The starting design is a nanobody modelled against an HK97 gp10 family phage protein from Thermodesulfobacteriota.

Target: MFQPIARIVEKGTLLTGQGAKIVRKAQVAAMHEATQFGVRAVKERTPQGVSGAAGGLLSTIQAEVRKRSSGVIGIIGTSSPYGLVVEKGRRPGKGFPPEGSMLRWIEVKMGVSREEAERIEFPLRRAIAKKGTKGAFMFEQTLKEDWQDFQRIFDRHGVTIARELDK

Starting design: QVQLQESGGGLVQAGGSLRLSCAASGTTLSDFMNGWYRQAPGKEREFVAAILLGDITVYADSVKGRFTISRDNAKNTVYLQMNSLKPEDTAVYYCAVLGFLFGGGEGFDYWGQGTQVTVSS

Modelled complex:
Amino acid sequence: MFQPIARIVEKGTLLTGQGAKIVRKAQVAAMHEATQFGVRAVKERTPQGVSGAAGGLLSTIQAEVRKRSSGVIGIIGTSSPYGLVVEKGRRPGKGFPPEGSMLRWIEVKMGVSREEAERIEFPLRRAIAKKGTKGAFMFEQTLKEDWQDFQRIFDRHGVTIARELDK
Amino acid sequence: QVQLQESGGGLVQAGGSLRLSCAASGTTLSDFMNGWYRQAPGKEREFVAAILLGDITVYADSVKGRFTISRDNAKNTVYLQMNSLKPEDTAVYYCAVLGFLFGGGEGFDYWGQGTQVTVSS
């Protein structure tokens, strides 16, 4: 299931009303170029696994261009069910992660026995519940740090844009 | 962009001590779990030590009592104090920021470039 995380929206289309099909084609073409750039930039900021495997997350980062009566919207997101948690982290006070949910991760990352992993897991789940976890913010940082590159793409097409991020 | 830079490696005689440092930029280390790993020639990378959320520390059996992981949040730096070094500790040591995906998925990690530690007989 595709989860939208970042949006690029046309700024000037609402002001001009409806009309020129040529302008709409340019807006759509510019948005396709921009979202392809954005997907590459997000992937460059997306962290990789311990053994160098990209995992499923990288291959799930993709874009959609949607045409609306109010304009053209570029969306960059992920079909991974974990993409939003990687981007934004887990907020403090959301309760304990499920019992046993971290055991395999502890065993694999630290090479410890199941018994040792069980001793580690509860204090770790407690710390996560209390403090939350930070996200990687690969989508947010792409829009912040590369915004001029997005603007240059749209400037070549004569299109004005704005950005939106999911909360 | 997250960058991790290890330092403090070198050549030391058995029984000696070294302190490795890992300075981070583009992230705040205390927001994540941090680890040290090592890889000897011809072997797979292996776990050495970690400091987890809640300041929980974990050590590989081969280094317990000899190595200590710590973090200085003001300097955004994680350390590995290595005492009573043995030739078997010879390896490239890597700093890592360790991630976890809720729901049992593969975690994501950031890695440094490594620092060589050589322990002579």
């Amino acid at each position: 299931m595709f989860q939208p995380i970042a949006r690029i929206v046309e700024k000037g289309t609402l002001l001009t009303g409806q009309g020129a099909k040529i302008v709409r084609k340019a807006q759509v073409a510019a948005m396709h170029e921009a979202t392809q750039f954005g997907v590459r930039a997000v992937k460059e900021r997306t962290p990789q696994g311990v053994s160098g495997a990209a995992g499923g997350l990288l291959s799930t980062i993709q874009a959609e261009v949607r045409k609306r009566s109010s304009g053209v919207i570029g969306i960059i997101g992920t079909s991974s069910p974990y993409g939003l948690v990687v981007e934004k982290g887990r907020r403090p006070g959301k309760g304990f992660p499920p019992e046993g949910s971290m055991l395999r991760w502890i065993e694999v990352k630290m090479g410890v026995s199941r018994e040792e992993a069980e001793r580690i897991e509860f204090p770790l789940r407690r710390a996560i519940a209390k403090k939350g976890t930070k996200g990687a913010f690969m989508f947010e940082q792409t829009l912040k740090e590369d915004w001029q590159d997005f603007q240059r793409i749209f400037d070549r097409h004569g299109v004005t844009i704005a950005r939106e991020l999911d909360k | 962009q997250v960058q991790l830079q290890e330092s403090g490696g070198g050549l030391v005689q058995a029984g000696g001590s070294l302190r490795l440092s890992c300075a981070a930029s583009g992230t705040t280390l205390s927001d994540f779990m941090n680890g040290w790993y090592r890889q000897a020639p011809g072997k797979e990378r292996e776990f050495v030590a970690a400091i987890l959320l809640g300041d929980i520390t974990v050590y590989a059996d081969s280094v317990k009592g000899r190595f200590t992981i710590s973090r200085d949040n003001a300097k955004n730096t994680v350390y590995l104090q290595m005492n009573s070094l043995k030739p078997e500790d010879t390896a490239v040591y890597y700093c890592a920021v360790l991630g976890f995906l809720f729901g049992g998925g593969e975690g994501f990690d950031y890695w440094g470039q490594g620092t060589q530690v050589t322990v002579s007989s």

Numbering is sequential along each chain. The binder's CDR3 lies against target Pro47, Val85, Val86 and Trp105, CDR2 covers target Met110 and Leu124, and CDR1 reaches target Lys134. All structures and binding changes are computed predictions, not measurements.

## Design 1

With lysine in place of binder Phe32 and alanine in place of Gly99, predicted recognition of the target is far poorer than at the start. Packing against target Lys134 and a backbone hydrogen bond to target Trp105 disappear, and the pose shifts. Either replacement could be responsible. The start remains the working design.

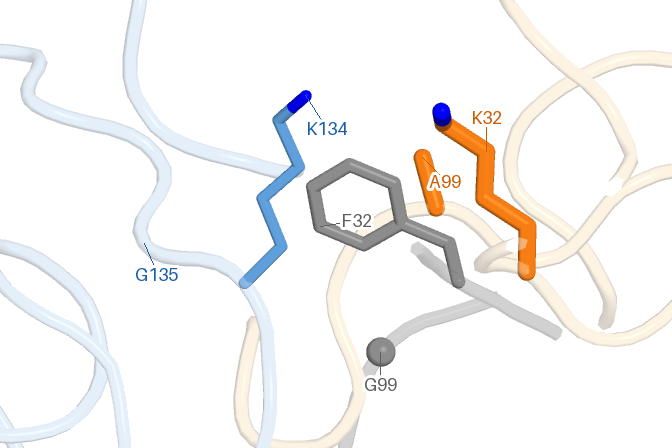
Phe32 to lysine and Gly99 to alanine near target Lys134 and Gly135, with old side chains gray, new ones orange and target residues blue. Only one of the repeated predictions is pictured each time, with dashes for its possible hydrogen bonds; the text goes by what most predictions agree on, which may be fewer bonds.

## Design 2

With lysine in place of Gly99 and serine in place of Phe108, predicted affinity is essentially neither gained nor lost. Lys99 keeps the backbone bond to target Trp105, while Ser108 gives up the ring's packing against target Pro47 and Val86. The contacts do not explain this tolerance. Neither replacement is kept.

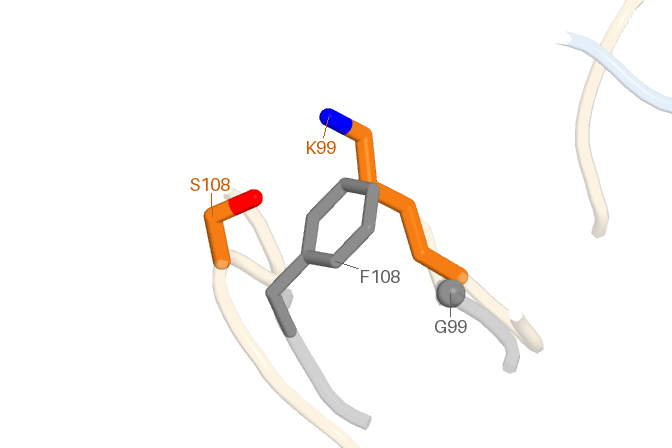
Phe108 to serine and Gly99 to lysine, with the old binder overlaid on the new pose.

## Design 3

The design with isoleucine in place of Leu53 and tyrosine in place of Phe100 is predicted to be affinity-preserving. Ile53 settles against target Ala127, Ile128 and Lys131. Tyr100 retains the aromatic packing and hydrogen-bonds to the backbone of target Ser101. These additions bring no clear benefit, and the working design stands.

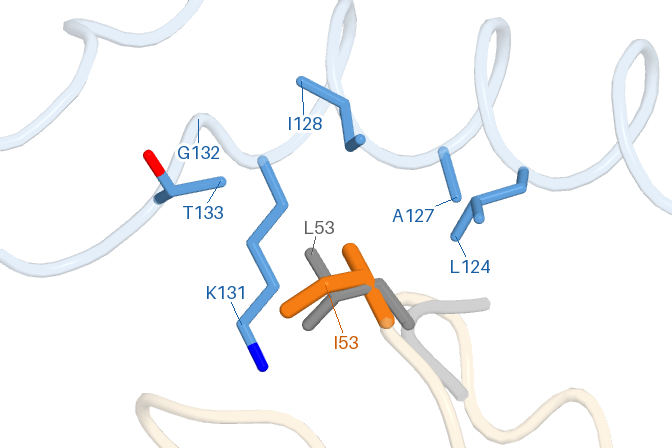
Leu53 to isoleucine near target Ala127, Ile128 and Lys131.

## Design 4

With alanine in place of Gly99 and threonine in place of Asp109, modelled recognition improves over the working design. Ala99 loses the backbone bond to target Trp105. Thr109 keeps the backbone pairing with target Gln48 and trades a salt bridge to target Lys109 for a hydrogen bond, suggesting that charge is unnecessary here. Both replacements carry forward, their separate effects unknown.

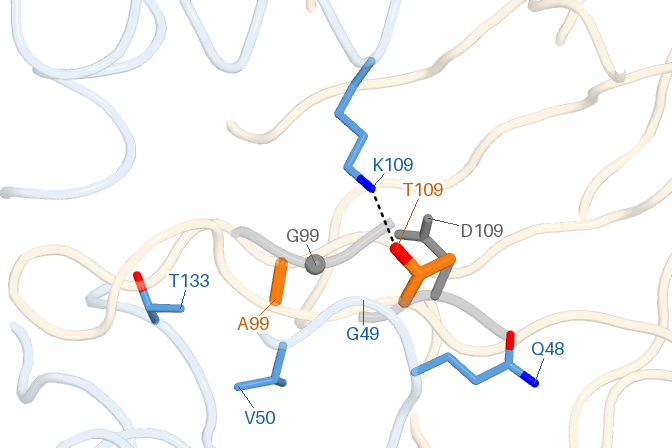
Asp109 to threonine and Gly99 to alanine near target Gln48, Lys109 and Thr133.

## Design 5

As a result of asparagine in place of Met33 and alanine in place of Gly54, predicted affinity is gained. Asn33 largely withdraws from target Trp105 and Leu124, while position 54 still only grazes target Ala127. The benefit may be indirect, since binder Leu53 now rests on target Ala127 and binder Phe108 on target Val86. Both replacements are kept.

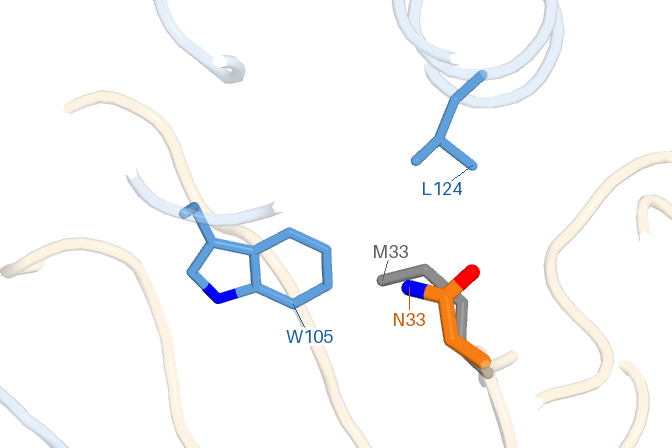
Met33 to asparagine near target Trp105 and Leu124.

## Design 6

The design with asparagine in place of Leu98 and aspartate in place of Thr109 is predicted to be strongly affinity-lowering. Asp109 regains the salt bridge to target Lys109 but loses the backbone pairing with target Gln48. Asn98 still meets target Trp105, though a polar amide probably suits that ring less than leucine does. Both are discarded.

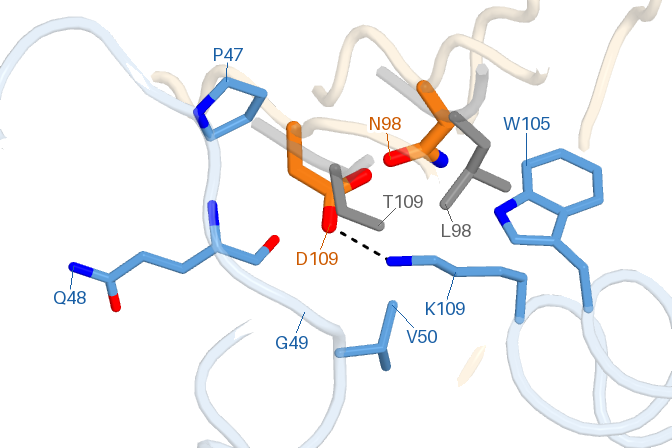
Thr109 to aspartate and Leu98 to asparagine near target Gln48, Trp105 and Lys109.

## Design 7

With serine in place of Ala99 and aspartate in place of Phe108, computed recognition is far poorer than in the working design. Ser99 restores the backbone bond to target Trp105, but Asp108 nearly abandons target Pro47, Val86, Gly135 and Ala136. Since design 2 tolerates serine at 108, charge beside this nonpolar patch may matter more than the missing ring. Neither is kept.

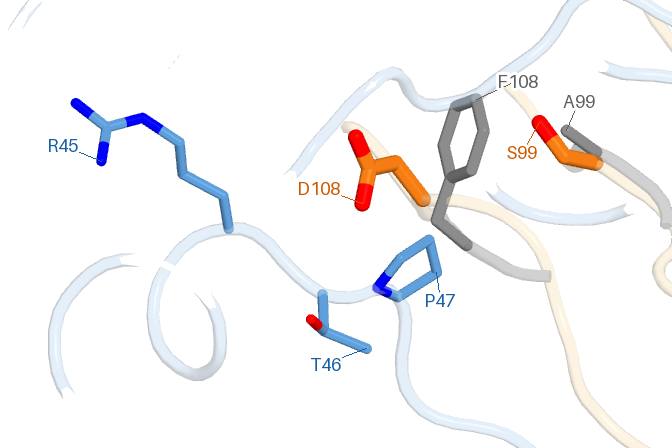
Phe108 to aspartate and Ala99 to serine near target Arg45, Thr46 and Pro47, with the old binder overlaid.

## Design 8

As a result of asparagine in place of Asp31 and methionine in place of Leu101, predicted affinity falls. Neutral Asn31 still touches target Lys134 but cannot form the salt bridge. Met101 keeps target Val85 and reaches Val86, but leaves Gly89 and Thr133. Either loss could matter, and the working design stands.

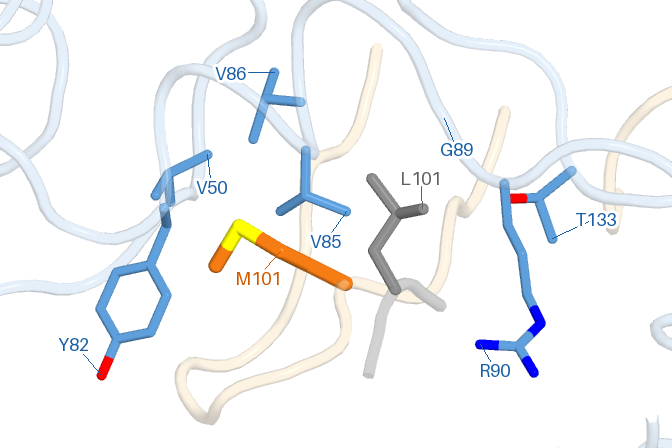
Leu101 to methionine near target Val85, Val86, Gly89 and Thr133.

## Design 9

The design with tyrosine in place of Phe32 and asparagine in place of Gly105 is modelled as strongly affinity-lowering. Tyr32 stays on target Lys134 and adds a hydrogen bond to the backbone of target Gly135. Asn105 meets target Arg104 but loses the backbone bonding to target Ser51, which may depend on glycine's flexibility. Both are dropped.

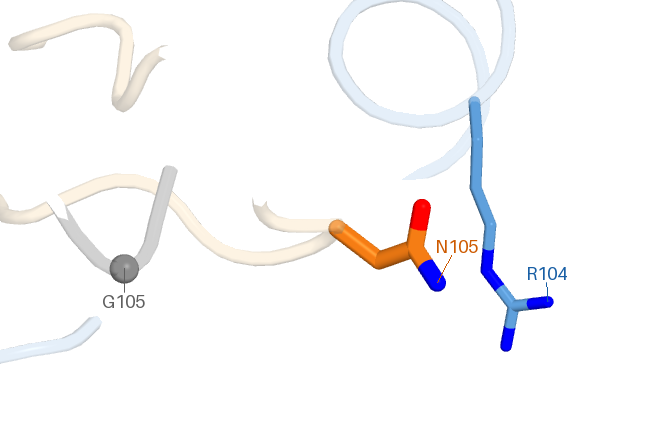
Gly105 to asparagine near target Arg104, with the old binder overlaid.

## Design 10

With serine in place of Gly103 and glycine in place of Tyr110, predicted recognition is much poorer. Position 103 makes only glancing contact before and after, whereas Gly110 has no ring to rest on target Pro47. Lost packing or altered loop flexibility could be the cause. The working design is unchanged.

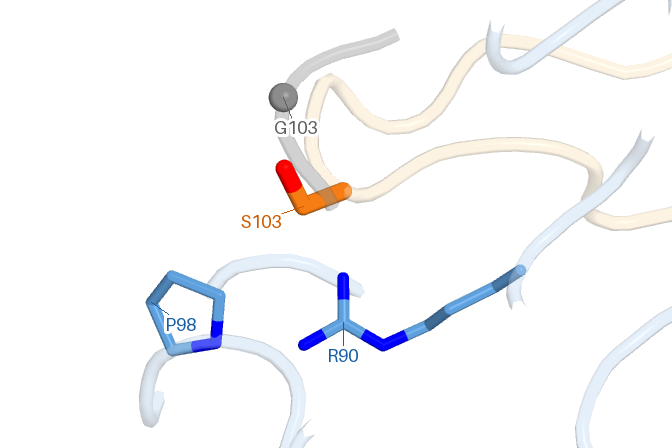
Gly103 to serine near target Arg90 and Pro98.

## Design 11

As a result of threonine in place of Leu52 and serine in place of Leu101, computed affinity declines. Thr52 loosens from target Met110 and Leu124, and Ser101 gives up packing against target Val85, Gly89 and Thr133. Shorter polar side chains probably cover these largely hydrophobic surfaces poorly. Both leucines stay.

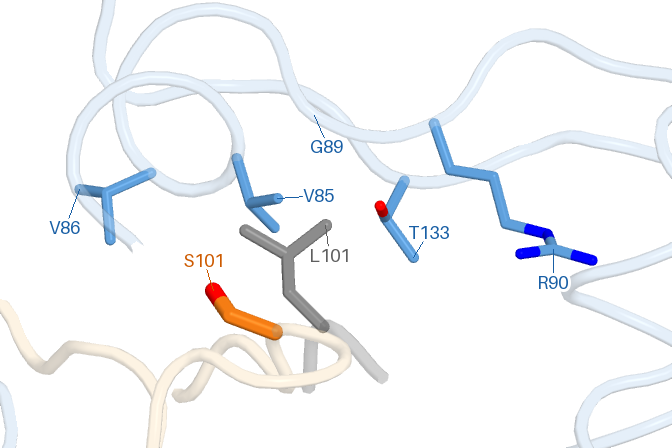
Leu101 to serine near target Val85, Val86, Gly89 and Thr133.

## Design 12

The design with serine in place of both Phe32 and Gly105 is predicted to be sharply affinity-lowering. Ser32 leaves target Lys134, and binder Asp31 loses its salt bridge there too. Ser105, like asparagine before it, forfeits the bonding to target Ser51. The two effects cannot be separated, and neither replacement is kept.

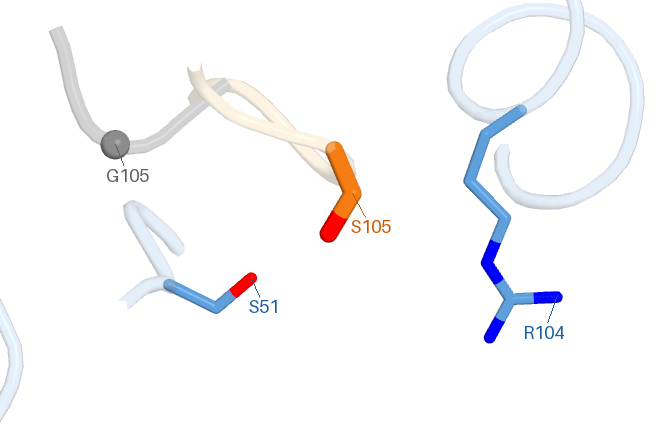
Gly105 to serine near target Ser51 and Arg104, with the old binder overlaid.

## Design 13

With glycine in place of Asp55 and phenylalanine in place of Tyr110, predicted recognition improves over the working design. Position 55 has no stable contact in either form. Phe110 keeps target Pro47 and adds Ala136, a nonpolar pair that may prefer a ring without a hydroxyl. The backbones of binder Gln1 and Gly26 also gain hydrogen bonds to target Gln141. Both replacements carry forward, with neither individually credited.

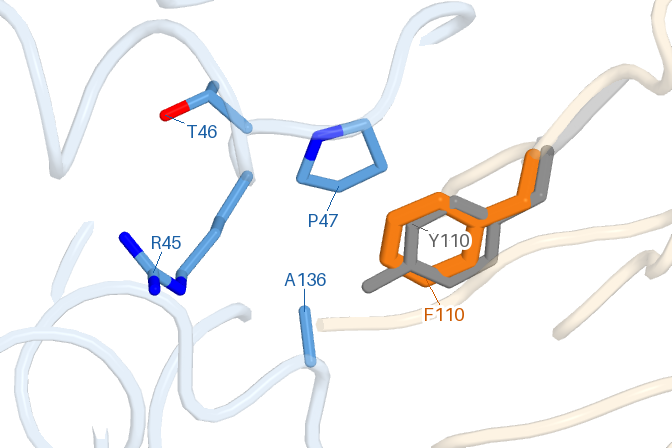
Tyr110 to phenylalanine near target Pro47 and Ala136.

## Design 14

As a result of isoleucine in place of both Leu53 and Phe100, much predicted affinity is lost. Ile53 adds target Leu124 and Ile128. Ile100 keeps target Met102 and Trp105 but exchanges Ser101 for Ile128, and binder Gln1 loses contacts. Design 3 tolerates Ile53 alongside an aromatic residue at 100, so the missing ring is the likelier cause, although the backgrounds differ. Both are discarded.

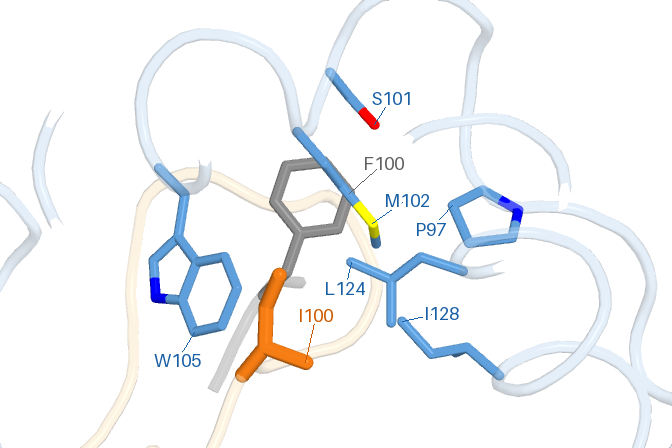
Phe100 to isoleucine near target Ser101, Met102, Trp105 and Ile128.

## Design 15

The design with isoleucine in place of Gly104 and methionine in place of Phe108 is computed to be strongly affinity-lowering. Ile104 turns a glancing contact with target Tyr82 into packing, while Met108 keeps target Pro47 but leaves Val86, Gly135 and Ala136. Given the tolerance of Ser108 in design 2, a branched residue constraining the glycine-rich loop may contribute. Neither is kept.

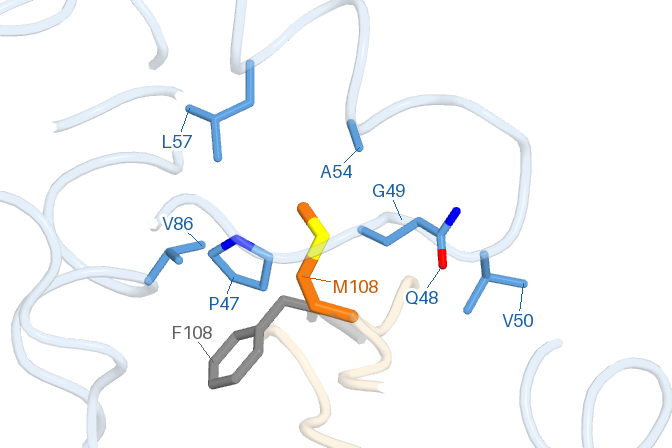
Phe108 to methionine near target Pro47, Gln48 and Val86.

## What the predictions favor

Design 13 is the best overall: QVQLQESGGGLVQAGGSLRLSCAASGTTLSDFNNGWYRQAPGKEREFVAAILLAGITVYADSVKGRFTISRDNAKNTVYLQMNSLKPEDTAVYYCAVLAFLFGGGEGFTFWGQGTQVTVSS

It carries Asn33, Ala54, Gly55, Ala99, Thr109 and Phe110. Its predicted binding is far better than the start's, and its interface is modelled with confidence.

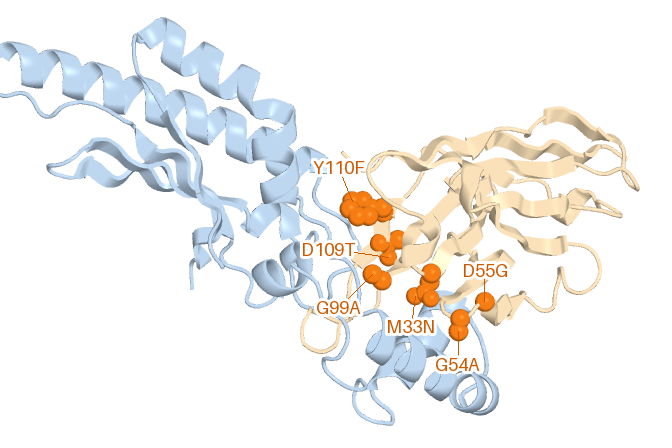
The final complex, with the target pale blue, the binder pale orange and side chains that differ from the start as orange spheres.

Because replacements come in pairs, preferences at single positions are inferences. The predictions favor a hydrophobic CDR3 face: Leu98 and an aromatic residue at 100 against target Trp105, Leu101 against target Val85, and Phe110 against target Pro47 and Ala136. Binder Phe108 shares that last patch, though one design does without it, and the untested Phe102 rests on target Pro98. Elsewhere, the predictions favor binder Leu52 on target Met110 and Leu124, and binder Asp31 and Phe32 at target Lys134. Binder Gly105 and Thr109 supply backbone pairing with target Ser51 and Gln48, respectively.

On the same evidence, the binder should avoid polar replacements for leucines 52, 98 and 101, negative charge at 108, loss of the ring at 100 or 110, and side chains on glycines 103 to 105. Extra contacts alone do not ensure a predicted gain, and every improved design preserves these leucines, the CDR3 rings and the run of glycines.